Mutating a minibinder against ATP synthase subunit delta

The starting design was an 82-residue helical minibinder set against ATP synthase subunit delta from Lawsonia intracellularis.

Target sequence: MIGDIIAQRYAQALFDLGKEQSLHEVELYDTALSQIEELLMTSNELTYFLHAPIFTIYEKQGVLLKLLELIDAAQPIKNFCLLLAEKERLPLLTQIINSFKVLLDNAKNIVHGQLITAITLDEKKQSELLISLEKQTNRKLELLFQVNPDILGGIVLHIGDKVFDASLRTQLECIRNTIKKGETNHAY

Starting design: SLENLSKKEKKELYKKLQKGLGKEYHEFKKNHPEHKEAYDEFVKTGNAEKFIKLLKEYKKMGTPMGLFVYDLFMKIIKKLMN

This is the structural model for those sequences.
Amino acid sequence: MIGDIIAQRYAQALFDLGKEQSLHEVELYDTALSQIEELLMTSNELTYFLHAPIFTIYEKQGVLLKLLELIDAAQPIKNFCLLLAEKERLPLLTQIINSFKVLLDNAKNIVHGQLITAITLDEKKQSELLISLEKQTNRKLELLFQVNPDILGGIVLHIGDKVFDASLRTQLECIRNTIKKGETNHAY
Amino acid sequence: SLENLSKKEKKELYKKLQKGLGKEYHEFKKNHPEHKEAYDEFVKTGNAEKFIKLLKEYKKMGTPMGLFVYDLFMKIIKKLMN
């Protein structure tokens, strides 16, 4: 709750700093943050050390600088991570990274989703459908393609919390329910 | 090993370390002023030889915090030195 708001503020600040240079600079920051997160995920000891209050800010900053050297992080990322250590915000790092990734995705106008088809589509057909959907939505889409023969035909598209169901299964169910509602509605 | 602990168990371990055992580590560093120089040499140059020697001295005290700090930093040093 409060940690999410604080994490969003840190992510926004780093995003704004990178955006002053270019979107490419922001992408470099995202790459660096993801590399840091990966290193922490492979070492419970690093994670415990950086999060534990028993180690001094000085000790945490020293190890953190060494970690940042391993990934050849840019100076703005080094400064940002040292600031997180100074402010005792290192436990929020995962939340900050997630918020930063959302900011970058929005700046690139990328929407993640899932597309369900009744049959397997080859890569050419997947690309053509993706391009068509991007034109219709005026958004860049990153879709997981899945096959569910039970939809019988057409597509089901999940984007965020929205569902566009243009499947043959749903069209047939709508027809059946319309007949059923006509029968029950007249009973009143 | 720390890797076998649940998220809840990790939180409880952190509380214990913060309340009592962390003070022991701080007292050890106070009694070993060379700790800062040894730590600085490790993080700035990659030479952990002096820092490891101090960690071994802390481990020899036989306390839970001494074992914890030694095991923790040895794994961190290994990860950072590749």

Three binder helices met the target. In helix 1, Tyr14 and Gln18 rested on target Tyr48 and Pro53, while Tyr25 hydrogen-bonded and Lys29 formed a salt bridge to target Glu59. Helix 2 followed the target helix from Tyr58 to Val63. Helix 4 laid Leu72, Phe73 and Ile76 over a hydrophobic patch formed by target Leu46, Phe49 and Phe55.

Every structure and binding outcome here was computed, and nothing was measured. Each trial mutated the best design so far, called the template, and was compared with it.

Trial 1 concerned Leu2Met/Asn4Gly, and this binder was predicted to bind the target far more loosely. Both positions lay in the binder's N-terminal loop, with no stable target contact. The mutant could not be placed reliably, and the contacts did not explain why. The starting design remained the template.

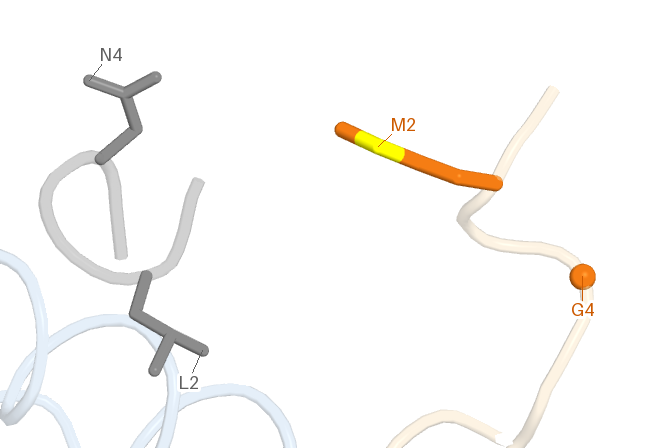
Leu2Met/Asn4Gly, with the old binder overlaid on the new pose, old side chains gray and new ones orange; target residues, blue in close-ups, are too distant to be drawn. Throughout, dashed lines are the polar contacts of just the one model drawn; the description keeps to bonds found in a majority of the models.

With Gln18Val/Phe42Tyr in place in trial 2, the binder was predicted to outbind the template by a wide margin. Val18 kept the helix 1 contact with target Pro53, offering a nonpolar side chain to a nonpolar ring. In helix 2, Phe42 had only grazed target Lys66, whereas Tyr42 lay against it, its hydroxyl plausibly suiting the charged neighbor. Binder Phe68 and Lys79 also gained contacts with target Phe55 and Leu39, although some packing on target Tyr48 and Tyr58 was lost. Neither mutation could be credited alone, and both were carried forward.

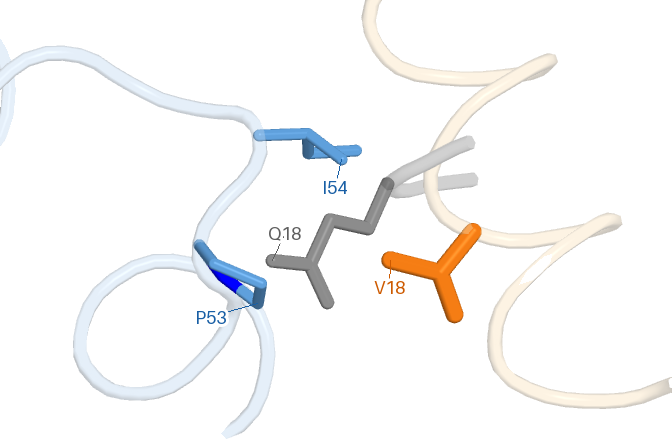
Gln18Val beside target Pro53 and Ile54.

Taken as a pair, His26Glu/Tyr39Phe in trial 3 appeared roughly binding-neutral in the prediction. In helix 2, Phe39 gave up the tyrosine's hydrogen bonds to the backbone of target Glu59 and Val63 but still leaned on both residues, suggesting that the ring mattered more than the hydroxyl. In helix 1, the previously unengaged position 26 now put a negative charge near target Glu59, which may have offset a gain. The template was unchanged.

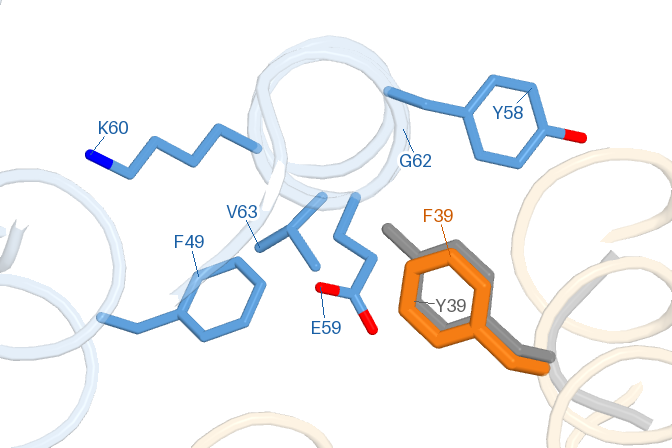
Tyr39Phe among target Phe49, Tyr58, Glu59, Gly62 and Val63.

Following Tyr42Trp/Leu80Asp in trial 4, the modelled complex showed severely impaired binding. Binder residue 42 shifted from target Lys66 to Val63. In helix 4, Leu80 had nestled against target Leu67, while Asp80 merely brushed target Leu70. A carboxylate is a poor partner for leucines, so either change could have contributed. Both were discarded.

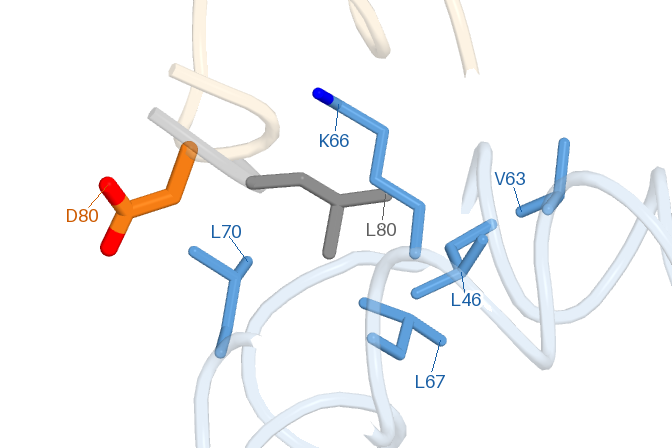
Leu80Asp with target Leu46, Val63, Lys66, Leu67 and Leu70.

Predicted binding after Tyr25Met/His35Ala in trial 5 was sharply reduced, with no dependable pose. Binder Tyr25 had covered target Phe55 and hydrogen-bonded to target Glu59, and methionine offers neither ring nor hydroxyl. His35 in helix 2 had hardly reached that glutamate, making the lost tyrosine the likelier cause. The template stayed.

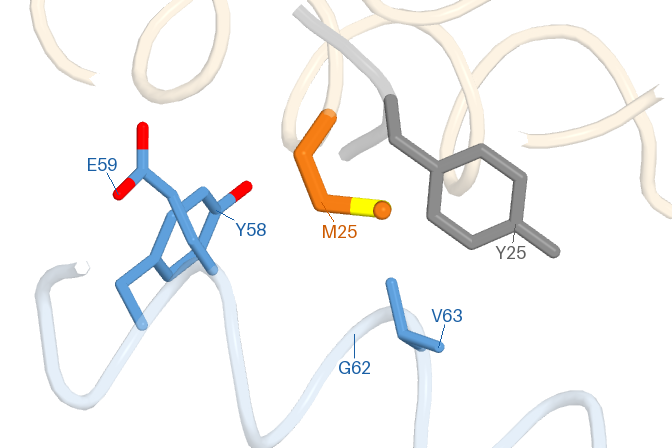
Tyr25Met, with the old binder overlaid on the new pose, near target Tyr58, Glu59, Gly62 and Val63.

The call for Gly22Lys/His35Phe in trial 6 was that predicted binding was slightly up. Gly22 in helix 1 had scarcely met target Ile54, whereas Lys22 lay along it, presumably using its aliphatic stem. Binder Phe35 remained as marginal to target Glu59 as the histidine had been. The contacts pointed to position 22 without isolating it, and both mutations joined the template.

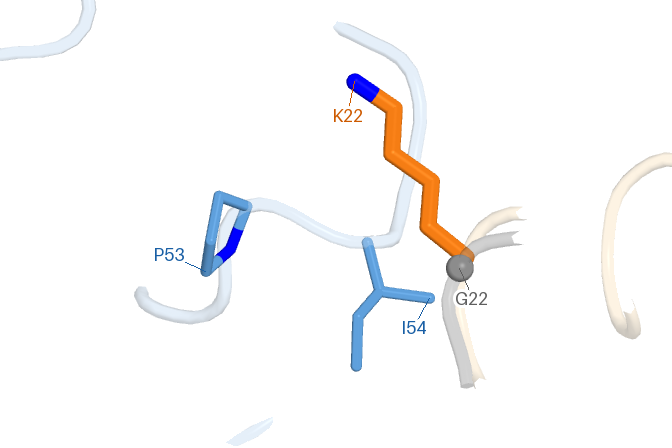
Gly22Lys beside target Pro53 and Ile54.

Trial 7 concerned Lys22Tyr/Lys75Arg, and this binder was predicted to bind more loosely. Binder Tyr22 still touched target Ile54, and Arg75 in helix 4 preserved the lysine's packing and salt bridge with target Glu45. Contacts were even added elsewhere, so they offered no clear explanation. Neither mutation was kept.

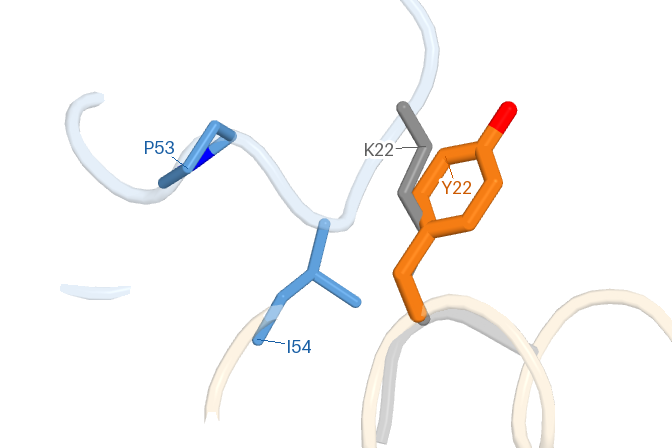
Lys22Tyr beside target Pro53 and Ile54.

With Leu21Met/Val43Gln in place in trial 8, the binder was predicted to underperform the template. Met21 in helix 1 retained the contact with target Ile54. Gln43 in helix 2 kept valine's contacts and added packing against target Lys66, but binder Tyr42 lost its hold on that lysine, perhaps crowded out by the longer side chain. Binder Leu72 also left target Phe49. The pair was dropped.

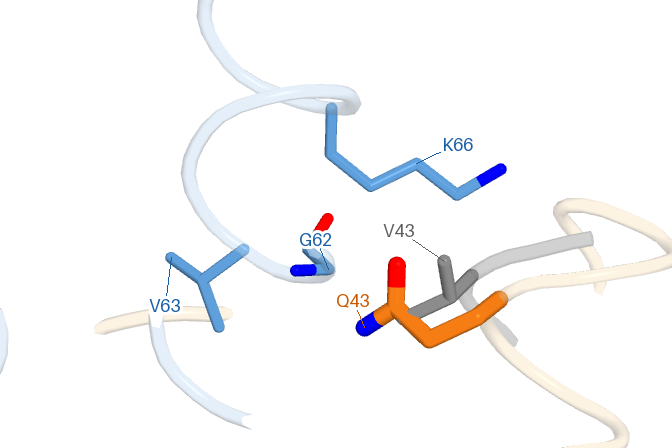
Val43Gln with target Gly62, Val63 and Lys66.

Taken as a pair on the current template, His26Glu/Tyr39Phe in trial 9 appeared to favor predicted binding slightly. Binder Phe39 again kept its packing on target Glu59 and Val63 without the hydrogen bonds. This time binder Glu26 skimmed target Ile54 and Thr56 instead of sitting near the like charge of target Glu59. Binder Lys22, one helical turn away and absent in trial 3, may have redirected it. Both mutations were carried forward.

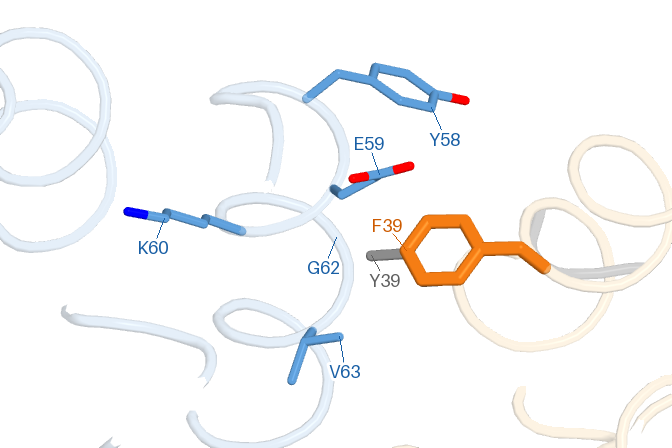
Tyr39Phe among target Tyr58, Glu59, Lys60, Gly62 and Val63.

Following Lys22Trp/Phe73Leu in trial 10, the modelled complex showed greatly impaired binding and no trustworthy arrangement. Binder Lys22 had contacted target Ile54, and Phe73 in helix 4 had met target Phe49. A bulky indole may have fitted poorly beside the target loop, or leucine may have failed to replace the aromatic pairing. The template was retained.

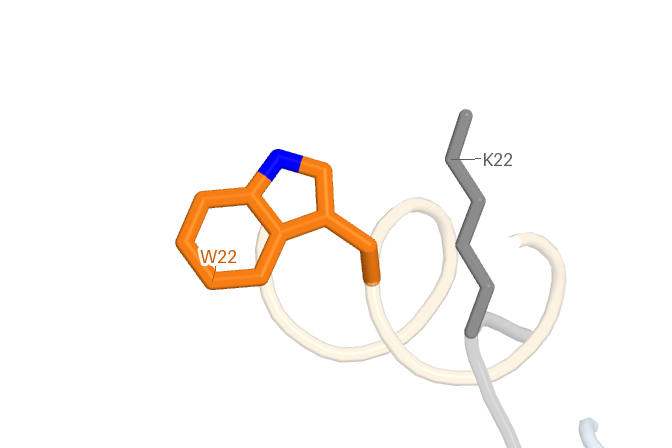
Lys22Trp, with the old binder overlaid on the new pose and no target residue near enough to draw.

Predicted binding after Phe39Lys/Leu72Lys in trial 11 was much reduced, and the binder's placement became uncertain. Binder Phe39 had covered target Glu59 and Val63, and Leu72 had covered target Glu45, Phe49 and Phe55. Although each site offered a glutamate, burying charges against the neighboring hydrophobic side chains probably cost more than salt bridges could repay. Neither lysine was kept.

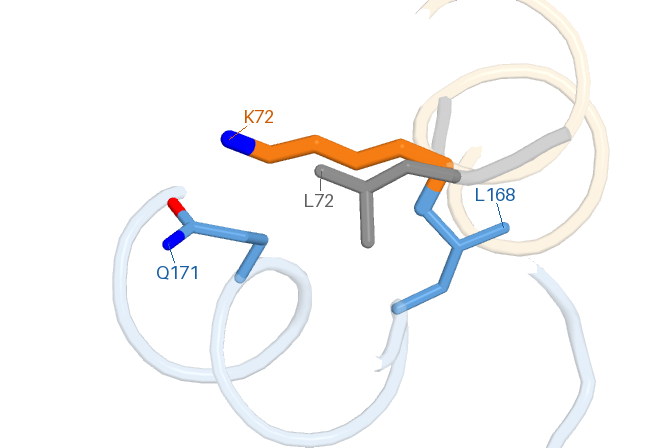
Leu72Lys, with the old binder overlaid on the new pose, near target Leu168 and Gln171.

The call for Phe73Tyr/Leu80Tyr in trial 12 was that predicted binding was far down. Binder Tyr73 stayed on target Phe49, bringing a hydroxyl to a nonpolar patch. Tyr80 spread beyond target Leu67 to Val63, Lys66 and Leu70 and hydrogen-bonded to the target backbone. Meanwhile binder Phe68 and Leu72 lost target Tyr48 and Phe49, suggesting that the added bulk had unseated other parts of helix 4. The template stood.

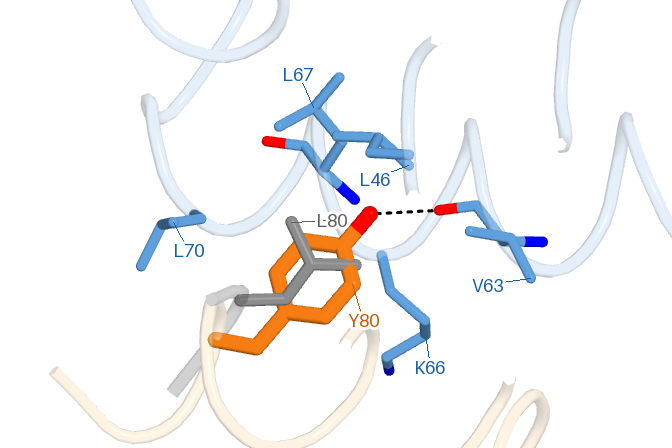
Leu80Tyr with target Leu46, Val63, Lys66, Leu67 and Leu70.

Trial 13 concerned Leu21Tyr/Tyr42Phe, and this binder was predicted to bind slightly more loosely. Binder Tyr21 met target Ile54 as leucine had. Phe42 made only glancing contact with target Lys66, and binder Val43 lost its backbone hydrogen bond to that lysine. New packing elsewhere may have softened the loss. The mutations were not adopted.

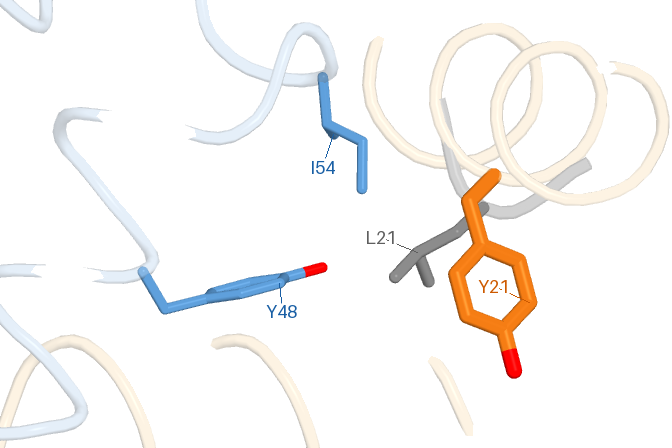
Leu21Tyr beside target Tyr48 and Ile54.

With Ile76Met/Leu80Trp in place in trial 14, the binder was predicted to fall far short of the template. Met76 in helix 4 kept isoleucine's contacts with target Glu45, Leu46 and Phe49. Trp80 extended from target Leu67 onto Val63 and Lys66, while binder Tyr42 lost its packing and Val43 its hydrogen bond at that lysine. The large ring may have displaced helix 2, though methionine's flexibility could also have mattered. Both were discarded.

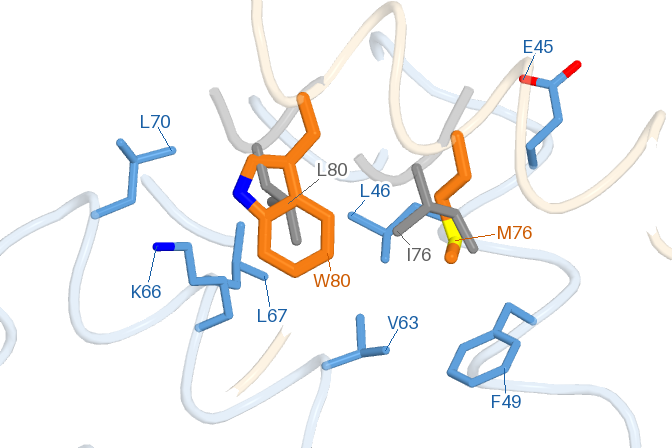
Ile76Met/Leu80Trp with target Glu45, Leu46, Phe49, Val63, Lys66, Leu67 and Leu70.

Taken as a pair, Phe39Tyr/Tyr42Phe in trial 15 appeared to disfavor predicted binding. Binder Tyr39 regained its hydrogen bonds to the backbone of target Glu59 and Val63. As in trial 13, however, Phe42 nearly parted from target Lys66 and the hydrogen bond from binder Val43 disappeared. A hydroxyl therefore seemed more useful at position 42 than at 39, and the template was left as it was.

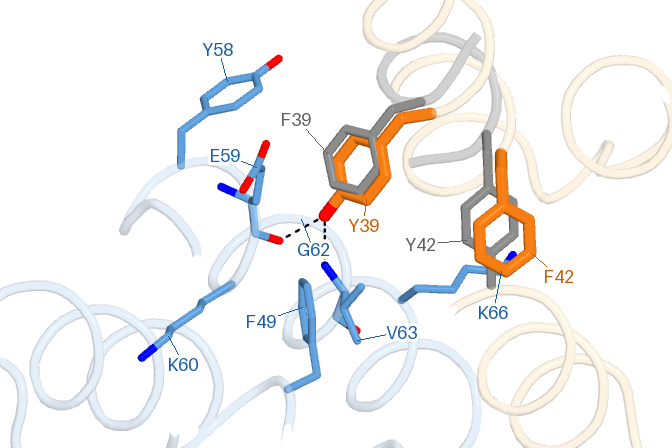
Phe39Tyr/Tyr42Phe with target Phe49, Tyr58, Glu59, Gly62, Val63 and Lys66.

The best design was the one from trial 9, carrying Gln18Val/Gly22Lys/His26Glu/His35Phe/Tyr39Phe/Phe42Tyr. It was predicted to bind far better than the start, with a confidently modelled interface.

Final design: SLENLSKKEKKELYKKLVKGLKKEYEEFKKNHPEFKEAFDEYVKTGNAEKFIKLLKEYKKMGTPMGLFVYDLFMKIIKKLMN

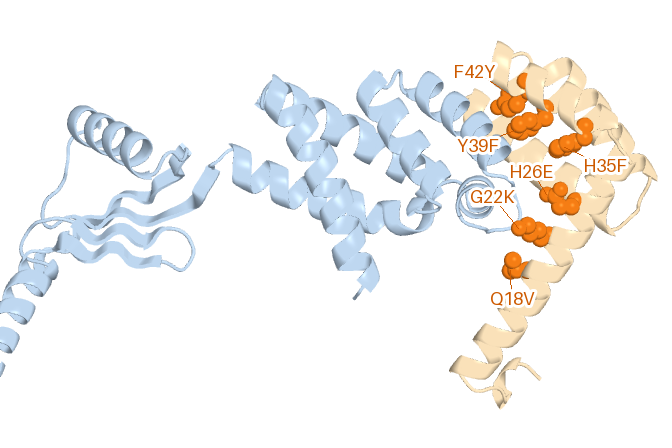
The final complex, with the target pale blue, the binder pale orange and side chains that differ from the start as orange spheres.

Because mutations came in pairs, preferences at single positions remained inferences. The predictions favored a hydrophobic center, with binder Phe68, Leu72, Phe73 and Ile76 covering target Leu46, Tyr48, Phe49 and Phe55, and with Val18, Leu21 and Lys22 gathered around target Ile54. In helix 2 they favored an aromatic ring at 39, with no need for a hydroxyl, and tyrosine at 42 beside a compact valine at 43 to hold target Lys66. Polar partners lined the rim of the best design: binder Tyr25 and Lys29 for target Glu59, Asp40 for target Tyr58, Lys75 for target Glu45, and Lys79 for target Thr42.

The predictions disfavored designs with lysines at binder positions 39 and 72, aromatics at 22, or replacements for Tyr25 or Phe73. At position 80 they favored leucine over both aspartate and large aromatics, whose extra contacts came with losses elsewhere in the interface.